Designing an antibody Fv against a DUF3168 domain-containing protein

The target is a DUF3168 domain-containing protein from Alphaproteobacteria: MSAELAFQAGLLGHLSASPSVQGVFGHPARLFDRAPGGIAYPFVSLGRGESESADGDGVDLIEHRLTLHVWGRRDDADSVKTGIGALRKALRAGVPELDGAWRCVTCHVVYADVFSASDSRLLHALVRVRALIEAG

The starting design, numbered sequentially along each chain: VH: QVQLVQSGAEVKKPGASVKVSCKAFGYTFTDYAMHWVRQAPGQGLEWVGWILPEYGYTRYAQKFQGRVTMTRDTSISTAYMELSRLRSDDTAVYYCARDKWIYVGGGLDYWGQGTMVTVSS VL: DIQMTQSPSSVSASVGDRVTIACQASQSISNNLNWYQQRPGKAPQLLIYKASTLQSGVPSRFSGSGSGTDFTLTINSLQPEDFATYYCQQSYSTPYTFGGGTKLEIK

The predicted pose of the binder on its target:
Amino acid sequence: MSAELAFQAGLLGHLSASPSVQGVFGHPARLFDRAPGGIAYPFVSLGRGESESADGDGVDLIEHRLTLHVWGRRDDADSVKTGIGALRKALRAGVPELDGAWRCVTCHVVYADVFSASDSRLLHALVRVRALIEAG
Amino acid sequence: QVQLVQSGAEVKKPGASVKVSCKAFGYTFTDYAMHWVRQAPGQGLEWVGWILPEYGYTRYAQKFQGRVTMTRDTSISTAYMELSRLRSDDTAVYYCARDKWIYVGGGLDYWGQGTMVTVSS
Amino acid sequence: DIQMTQSPSSVSASVGDRVTIACQASQSISNNLNWYQQRPGKAPQLLIYKASTLQSGVPSRFSGSGSGTDFTLTINSLQPEDFATYYCQQSYSTPYTFGGGTKLEIK
Repeated sequence: MSAELAFQAGLLGHLSASPSVQGVFGHPARLFDRAPGGIAYPFVSLGRGESESADGDGVDLIEHRLTLHVWGRRDDADSVKTGIGALRKALRAGVPELDGAWRCVTCHVVYADVFSASDSRLLHALVRVRALIEAG
Repeated sequence: QVQLVQSGAEVKKPGASVKVSCKAFGYTFTDYAMHWVRQAPGQGLEWVGWILPEYGYTRYAQKFQGRVTMTRDTSISTAYMELSRLRSDDTAVYYCARDKWIYVGGGLDYWGQGTMVTVSS
Repeated sequence: DIQMTQSPSSVSASVGDRVTIACQASQSISNNLNWYQQRPGKAPQLLIYKASTLQSGVPSRFSGSGSGTDFTLTINSLQPEDFATYYCQQSYSTPYTFGGGTKLEIK
């Protein structure tokens, strides 16, 4: 399993288990790799990831950056902002546990902003997570 | 190879508008933010704003809010910056520049050649 | 807006010298600082991002340091092609302001 796939799976598991995330996105939390049709707002879907070697001092490190998309209704604008806060809180509480071949060293939100989507009834937050990942 | 090619120099009168284009080559246009930066003759660099080409989302420096519009056409990998109600102190070279990161904050790793906009009566 | 103050505004130096250029932010920007080189008549070129990471293809005589509000660009053993204007830029929050620039001239 690649570091990227292990991180995506670990991240979804970590966030889904967070009470703060569940408080905004429901229980079970509305976090998806690809959101099903008709899903209630707010929800999170995975976006584009990218990786870069971050080796140092003889340790193999991968810097991974992953976008999370938070979707919400404009008439419930607080849900998207509260959702961003919940994601930050979940990552402050600990790093995702990954498959035993990989270990997440750090993981936190490095960028978040909220935009009016093309559908003017929706808000779309772009949330970027940066992780350092080590081979075991 | 990444390349940004901008439209040619423009001479405008005060009160007019100008639209500068920036065509991207050698990378997936929608994957990176595009910034616009200007430089008046003999002066430093001034950030104008950015656009996320995938969504069309923008952010502008406050001094340009209400006068600048950034757009893109993803079918031809081209970003645009339009500045209205031109003044003589808008005379500058206008650059487009790609953000190194998918969205923002990674530094501007590739720059267009610049477009001189001259505003004179 | 975050103000970026560069010093000095100009410096004269000789080939082989070591030069440092300072950049100060009006508030903490963590490591969100970029450095650019601009030769006369040319577009700027990225040298350093995230305060200390060299852009691909940039010679190792360039280095960056700092975090928070105080940052430096160091050029060891100046070469003839290094005589240019240098700009810092914060990428912490919009507007992504530049410093006023430092012109590096031949002594």

All structures and binding effects described here are computed predictions, not measurements.

1. What happens when VH Tyr55Phe and VL Tyr92Leu are made together? VH Tyr55 rests against target His124, while VL Tyr92 has no steady contact with the target. Predicted affinity is higher, and the design with both swaps becomes the current lead. VH Phe55 touches target His69 as well as His124, and VL Leu92 still has no lasting partner. This points toward the VH swap, although the round cannot separate the two.

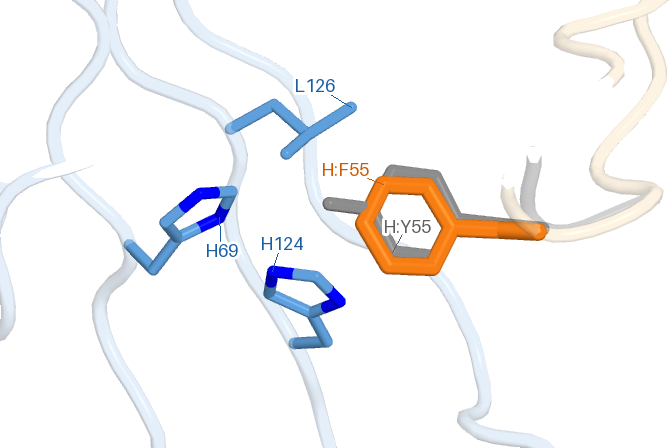
VH Tyr55Phe beside target His69, His124 and Leu126, with the old side chain gray, the new one orange and target residues blue. Here and below, any dashes link polar atoms that lie close in one sampled model; the text follows the consensus of the predictions, so the two can differ.

2. How does VH Tyr57Phe fare? Tyr57 lies against target Phe115, Ala117 and His124, and hydrogen-bonds to His124. The swap is strongly disfavored by the calculation and is dropped. No reliable pose emerges, but since only the hydroxyl is removed, its hydrogen bond is probably important.

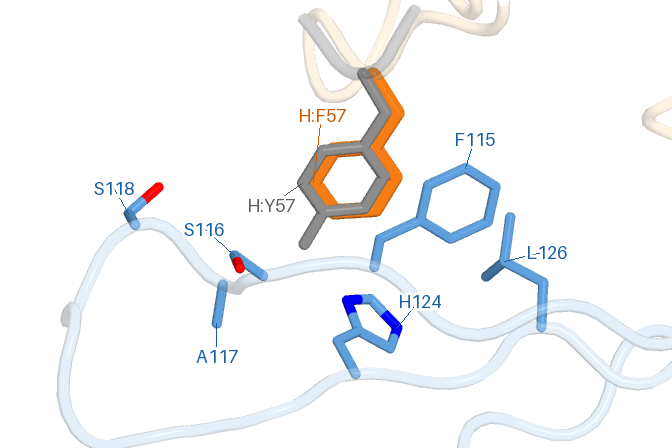
VH Tyr57Phe with target Phe115, Ala117 and His124.

3. What follows from pairing VH Trp101Ser with VH Tyr103Ser? In the current lead, Trp101 contacts target Arg65, while Tyr103 touches target Arg48 and Thr67 and hydrogen-bonds to Arg48. The modelled interaction gets much weaker, so neither swap is kept. Ser101 has no steady partner, and Ser103 meets target Tyr111 and Arg128 instead. Other contacts vanish too, including a salt bridge from VH Glu54 to target Arg48. One or both rings may help position this loop, CDR-H3.

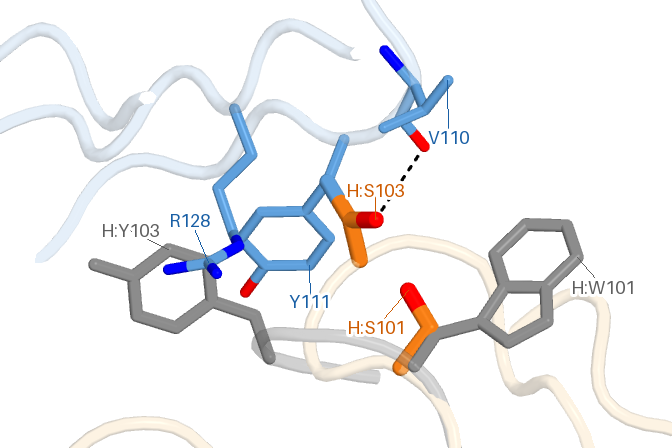
VH Trp101Ser and Tyr103Ser near target Val110, Tyr111 and Arg128, with the old binder overlaid on the new pose.

4. What does VH Val104Phe do? Val104 touches target Tyr111, and its backbone hydrogen-bonds to target Arg128. The predicted effect is positive, and Phe104 joins the current lead. It keeps both interactions and also lies against Arg128. The broad ring probably covers more of this patch, as aromatic faces suit both tyrosine and the flat end of arginine.

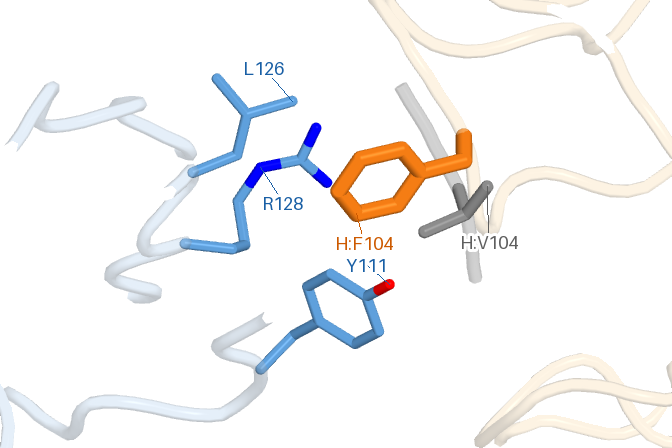
VH Val104Phe with target Tyr111, Leu126 and Arg128.

5. How do VH Asp31Trp and VH Tyr57Trp perform together? Asp31 forms a salt bridge with target Arg48, and Tyr57 sits against target Phe115, Ala117 and His124, hydrogen-bonding to the last. The pair underperforms badly in silico and is set aside. The pose is too uncertain to read. Losing the charge pair, replacing tyrosine with a bulkier ring, or both could be responsible.

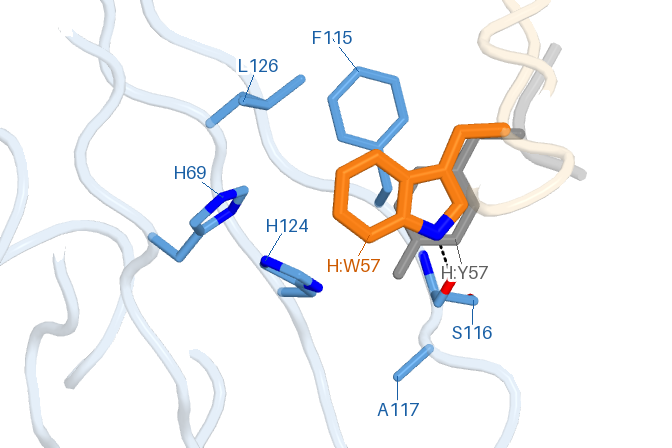
VH Tyr57Trp with target Phe115, Ala117 and His124.

6. What is the effect of VH Leu52Gln? Leu52 only grazes target Leu126. Predicted affinity is much lower, and leucine stays. Gln52 makes no steady contact, although VH Phe55 picks up target His69 and VH Trp101 picks up target Arg128. These contacts do not explain so large a drop. Perhaps a polar amide fits poorly where leucine supports the binder's own loop.

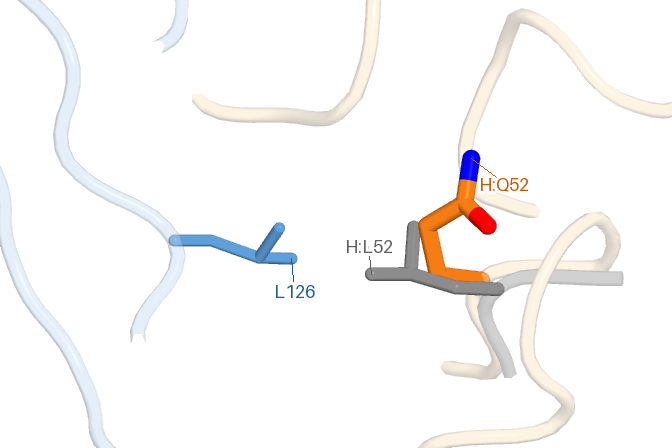
VH Leu52Gln beside target Leu126.

7. What comes of VH Ile102Glu? Ile102 lies against target Arg48 and Glu50, with backbone hydrogen bonds to target Glu50 and Arg128. The predicted effect is strongly negative, leaving the current lead unchanged. Glu102 still touches Arg48 and Glu50 and gains a salt bridge to Arg48, but both backbone bonds disappear. The new charge pair probably cannot repay those losses and the cost of placing one acid beside another.

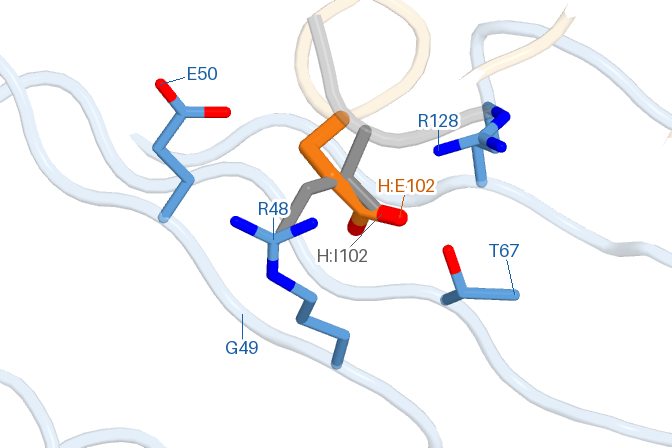
VH Ile102Glu with target Arg48, Glu50 and Arg128.

8. What if VH Trp101Glu is combined with VH Phe104Ile? Trp101 leans on target Arg65, while Phe104 covers target Tyr111 and Arg128 and bonds to Arg128 through its backbone. The modelled interaction gets weaker, and the pair is not carried forward. Glu101 forms a salt bridge with Arg65, but Ile104 retains only Tyr111, and VH Ile102 loses both backbone bonds. A loosened loop may outweigh the added salt bridge, though this round alone cannot apportion the loss.

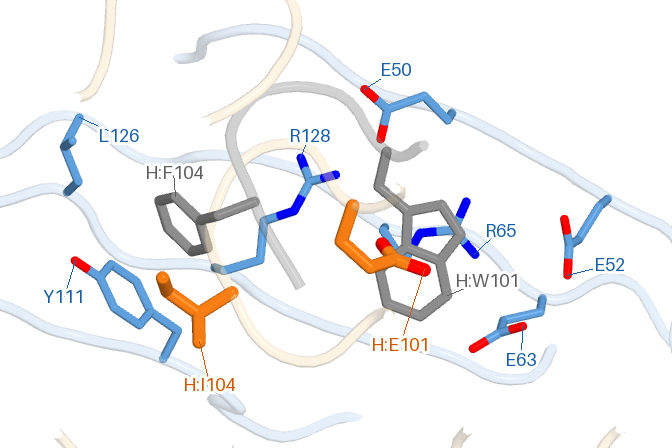
VH Trp101Glu and Phe104Ile with target Arg65, Tyr111 and Arg128.

9. How does the design respond to VH Phe104Pro? Phe104 contacts target Tyr111 and Arg128, with a backbone hydrogen bond to the latter. The variant underperforms by a wide margin in silico and is discarded. Pro104 touches only Tyr111. Proline lacks both the aromatic face and a backbone NH, and its rigidity may also distort the loop.

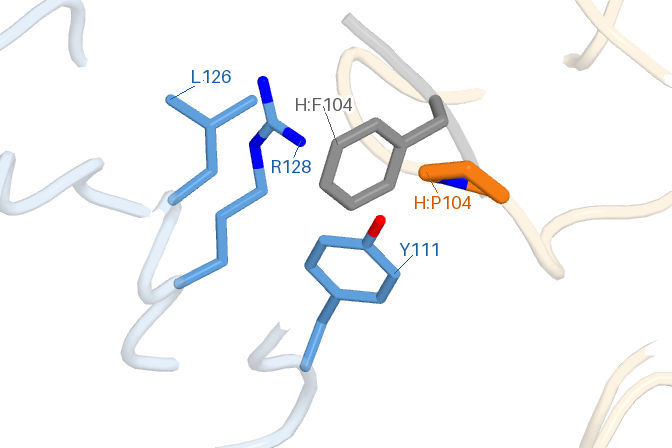
VH Phe104Pro with target Tyr111, Leu126 and Arg128.

10. What does VH Tyr57Asn change? Tyr57 combines contact with target Phe115, Ala117 and His124 with a hydrogen bond to that histidine. Predicted affinity is far lower, so tyrosine remains. The model finds no dependable pose. Asparagine can form hydrogen bonds, but it is probably too short to reach the same partner and has no ring to lay against Phe115.

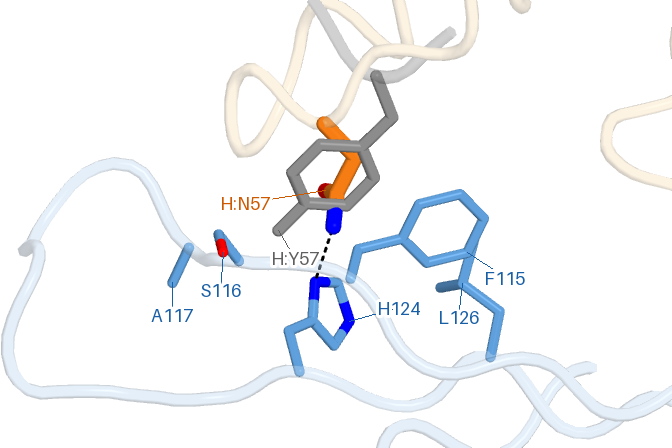
VH Tyr57Asn with target Phe115, Ala117 and His124.

11. Where do VH Tyr57Lys and VH Thr58Trp take the design? Tyr57 occupies the target's Phe115, Ala117 and His124 patch, whereas Thr58 merely brushes Phe115. The combination is heavily disfavored by the calculation, and the current lead stands. No trustworthy pose is available. The result fits the other losses of Tyr57, but the bulky Trp58 may contribute.

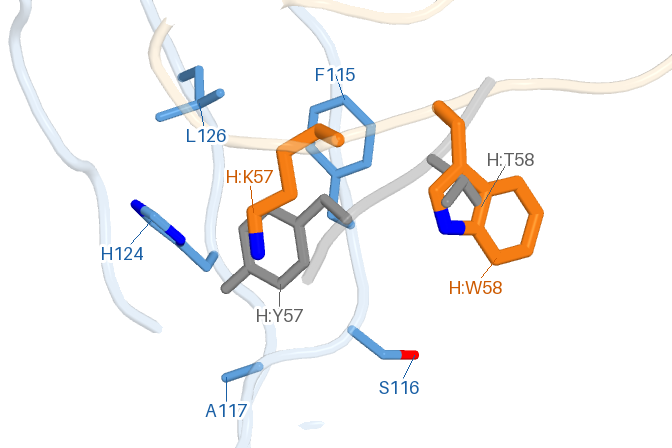
VH Tyr57Lys and Thr58Trp with target Phe115, Ala117 and His124.

12. What happens when VH Phe55Tyr restores the starting residue? Phe55 rests on target His124. The modelled interaction gets much weaker, and phenylalanine is retained. Tyr55 also touches His124, so the contacts do not explain the gap; the hydroxyl may be shielded from water without finding a partner. Because VL Leu92 stays in place, this round shows that VH Phe55 matters in its own right.

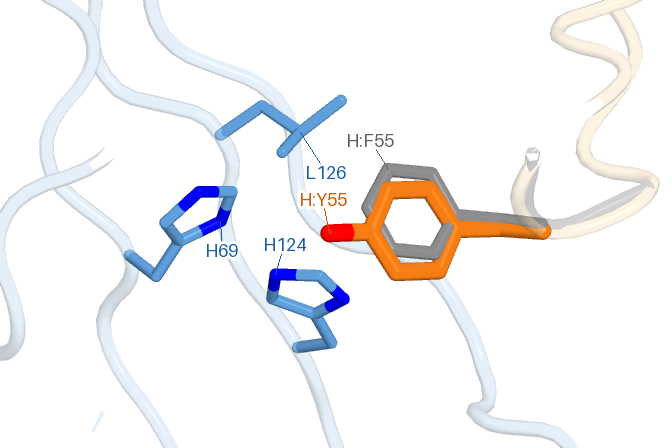
VH Phe55Tyr with target His69, His124 and Leu126.

13. How do VH Phe55Tyr and VH Ile102Glu behave as a pair? Phe55 contacts target His124, while Ile102 touches target Arg48 and Glu50 and makes backbone bonds to target Glu50 and Arg128. The predicted effect is large and negative, and neither swap is adopted. Tyr55 keeps His124. Glu102 forms salt bridges with Arg48 and Arg128 and a hydrogen bond to target Thr67, but sits near the like charge of Glu50. The backbone bonds from VH positions 102 and 104 are lost. Each swap is also disfavored alone, so both probably contribute.

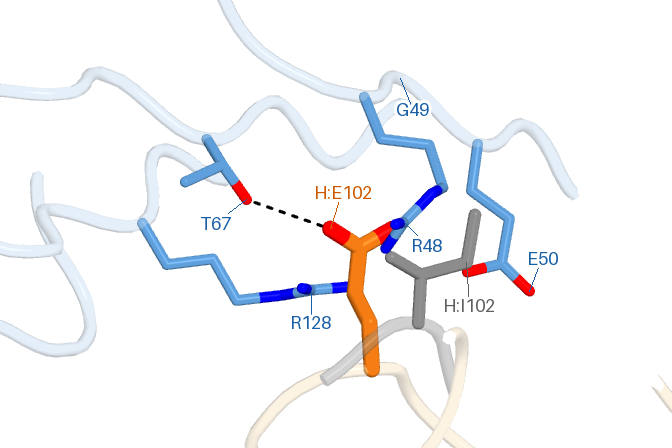
VH Ile102Glu with target Arg48, Glu50, Thr67 and Arg128.

14. What results from VH Phe55Gly together with VL Tyr49Pro? VH Phe55 meets target His124, and the framework residue VL Tyr49 touches and hydrogen-bonds to target Glu52. Predicted affinity is much lower, so the current lead holds. The complex cannot be placed with confidence. Both swaps remove a contacting ring and could alter the backbone, and their effects cannot be separated.

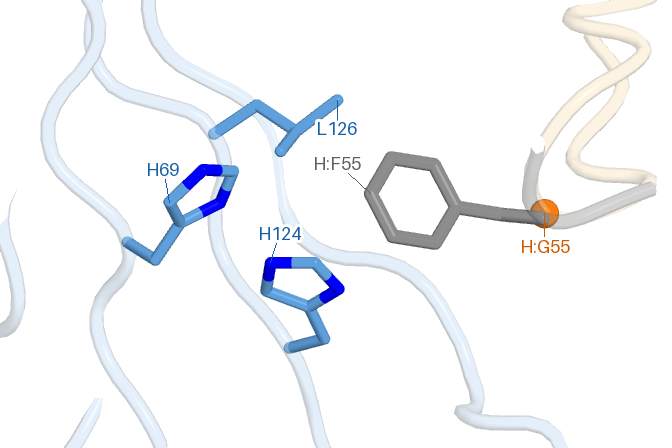
VH Phe55Gly with target His69, His124 and Leu126.

15. What about VH Trp101Phe with VH Phe104Ser? Trp101 lies against target Arg65, and Phe104 against target Tyr111 and Arg128. This design underperforms severely in silico and is dropped. Phe101 preserves the Arg65 contact, but Ser104 hardly reaches Tyr111 and loses Arg128, including the backbone bond. VL Tyr49 also lets go of target Glu52. The contacts suggest that serine is the costlier swap, though neither is tested alone.

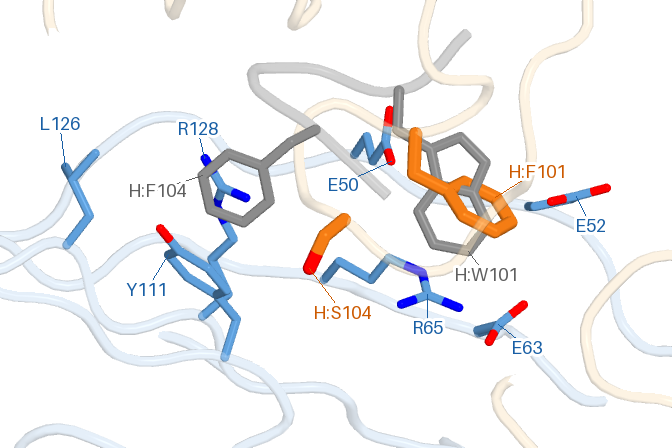
VH Trp101Phe and Phe104Ser with target Glu52, Arg65, Tyr111 and Arg128.

16. What does VH Phe104Ile do on its own? Phe104 spans target Tyr111 and Arg128, with its backbone bonded to Arg128. The swap is disfavored by the calculation, and phenylalanine stays. Ile104 keeps Tyr111 but loses both interactions with Arg128, as in round 8. Hydrophobic character alone seems insufficient here, and a flat ring probably fits better than a branched chain.

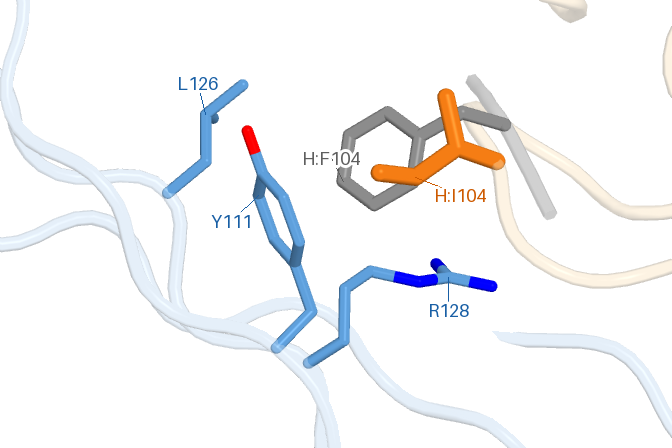
VH Phe104Ile with target Tyr111, Leu126 and Arg128.

The best design overall comes from round 4 and carries VH Tyr55Phe, VH Val104Phe and VL Tyr92Leu. Its predicted affinity is far higher than that of the starting design, and its interface is modelled with confidence.

Its sequence: VH: QVQLVQSGAEVKKPGASVKVSCKAFGYTFTDYAMHWVRQAPGQGLEWVGWILPEFGYTRYAQKFQGRVTMTRDTSISTAYMELSRLRSDDTAVYYCARDKWIYFGGGLDYWGQGTMVTVSS VL: DIQMTQSPSSVSASVGDRVTIACQASQSISNNLNWYQQRPGKAPQLLIYKASTLQSGVPSRFSGSGSGTDFTLTINSLQPEDFATYYCQQSLSTPYTFGGGTKLEIK

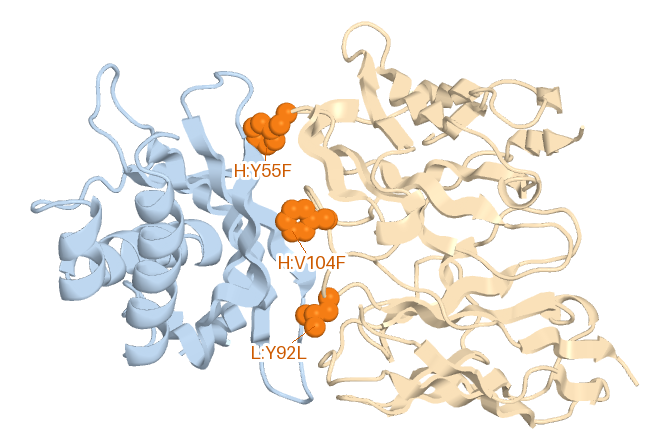
The whole final complex, with the target pale blue, the binder pale orange and side chains that differ from the start as orange spheres.

Against this target's strands, the predictions favor aromatic and nonpolar side chains in CDR-H2 and CDR-H3. VH position 57 prefers tyrosine, which offers a ring for target Phe115 and Ala117 and a hydrogen bond for His124. Nearby, VH position 55 prefers phenylalanine to tyrosine, and VH position 52 leucine to glutamine. VH Phe104 is the best residue tried against target Tyr111 and Arg128, while VH Ile102 lies over target Arg48 and Glu50 with its backbone hydrogen bonds intact.

Around these, the favored model keeps VH Trp50 on target Phe115, VH Trp101 on target Arg65, VH Tyr103 on target Thr67 and VL Tyr49 on target Glu52. Salt bridges join VH Asp31 to target Arg48, VH Arg59 to target Asp113, and VL Lys50 to target Glu52 and Glu63. None of these binder residues is tested alone, nor is VL Leu92.

The predictions argue against replacing VH Tyr57, trading contacting rings for small residues or proline, and putting glutamate at VH position 102. In these rounds, new salt bridges never make up for the accompanying loss of backbone hydrogen bonds in CDR-H3.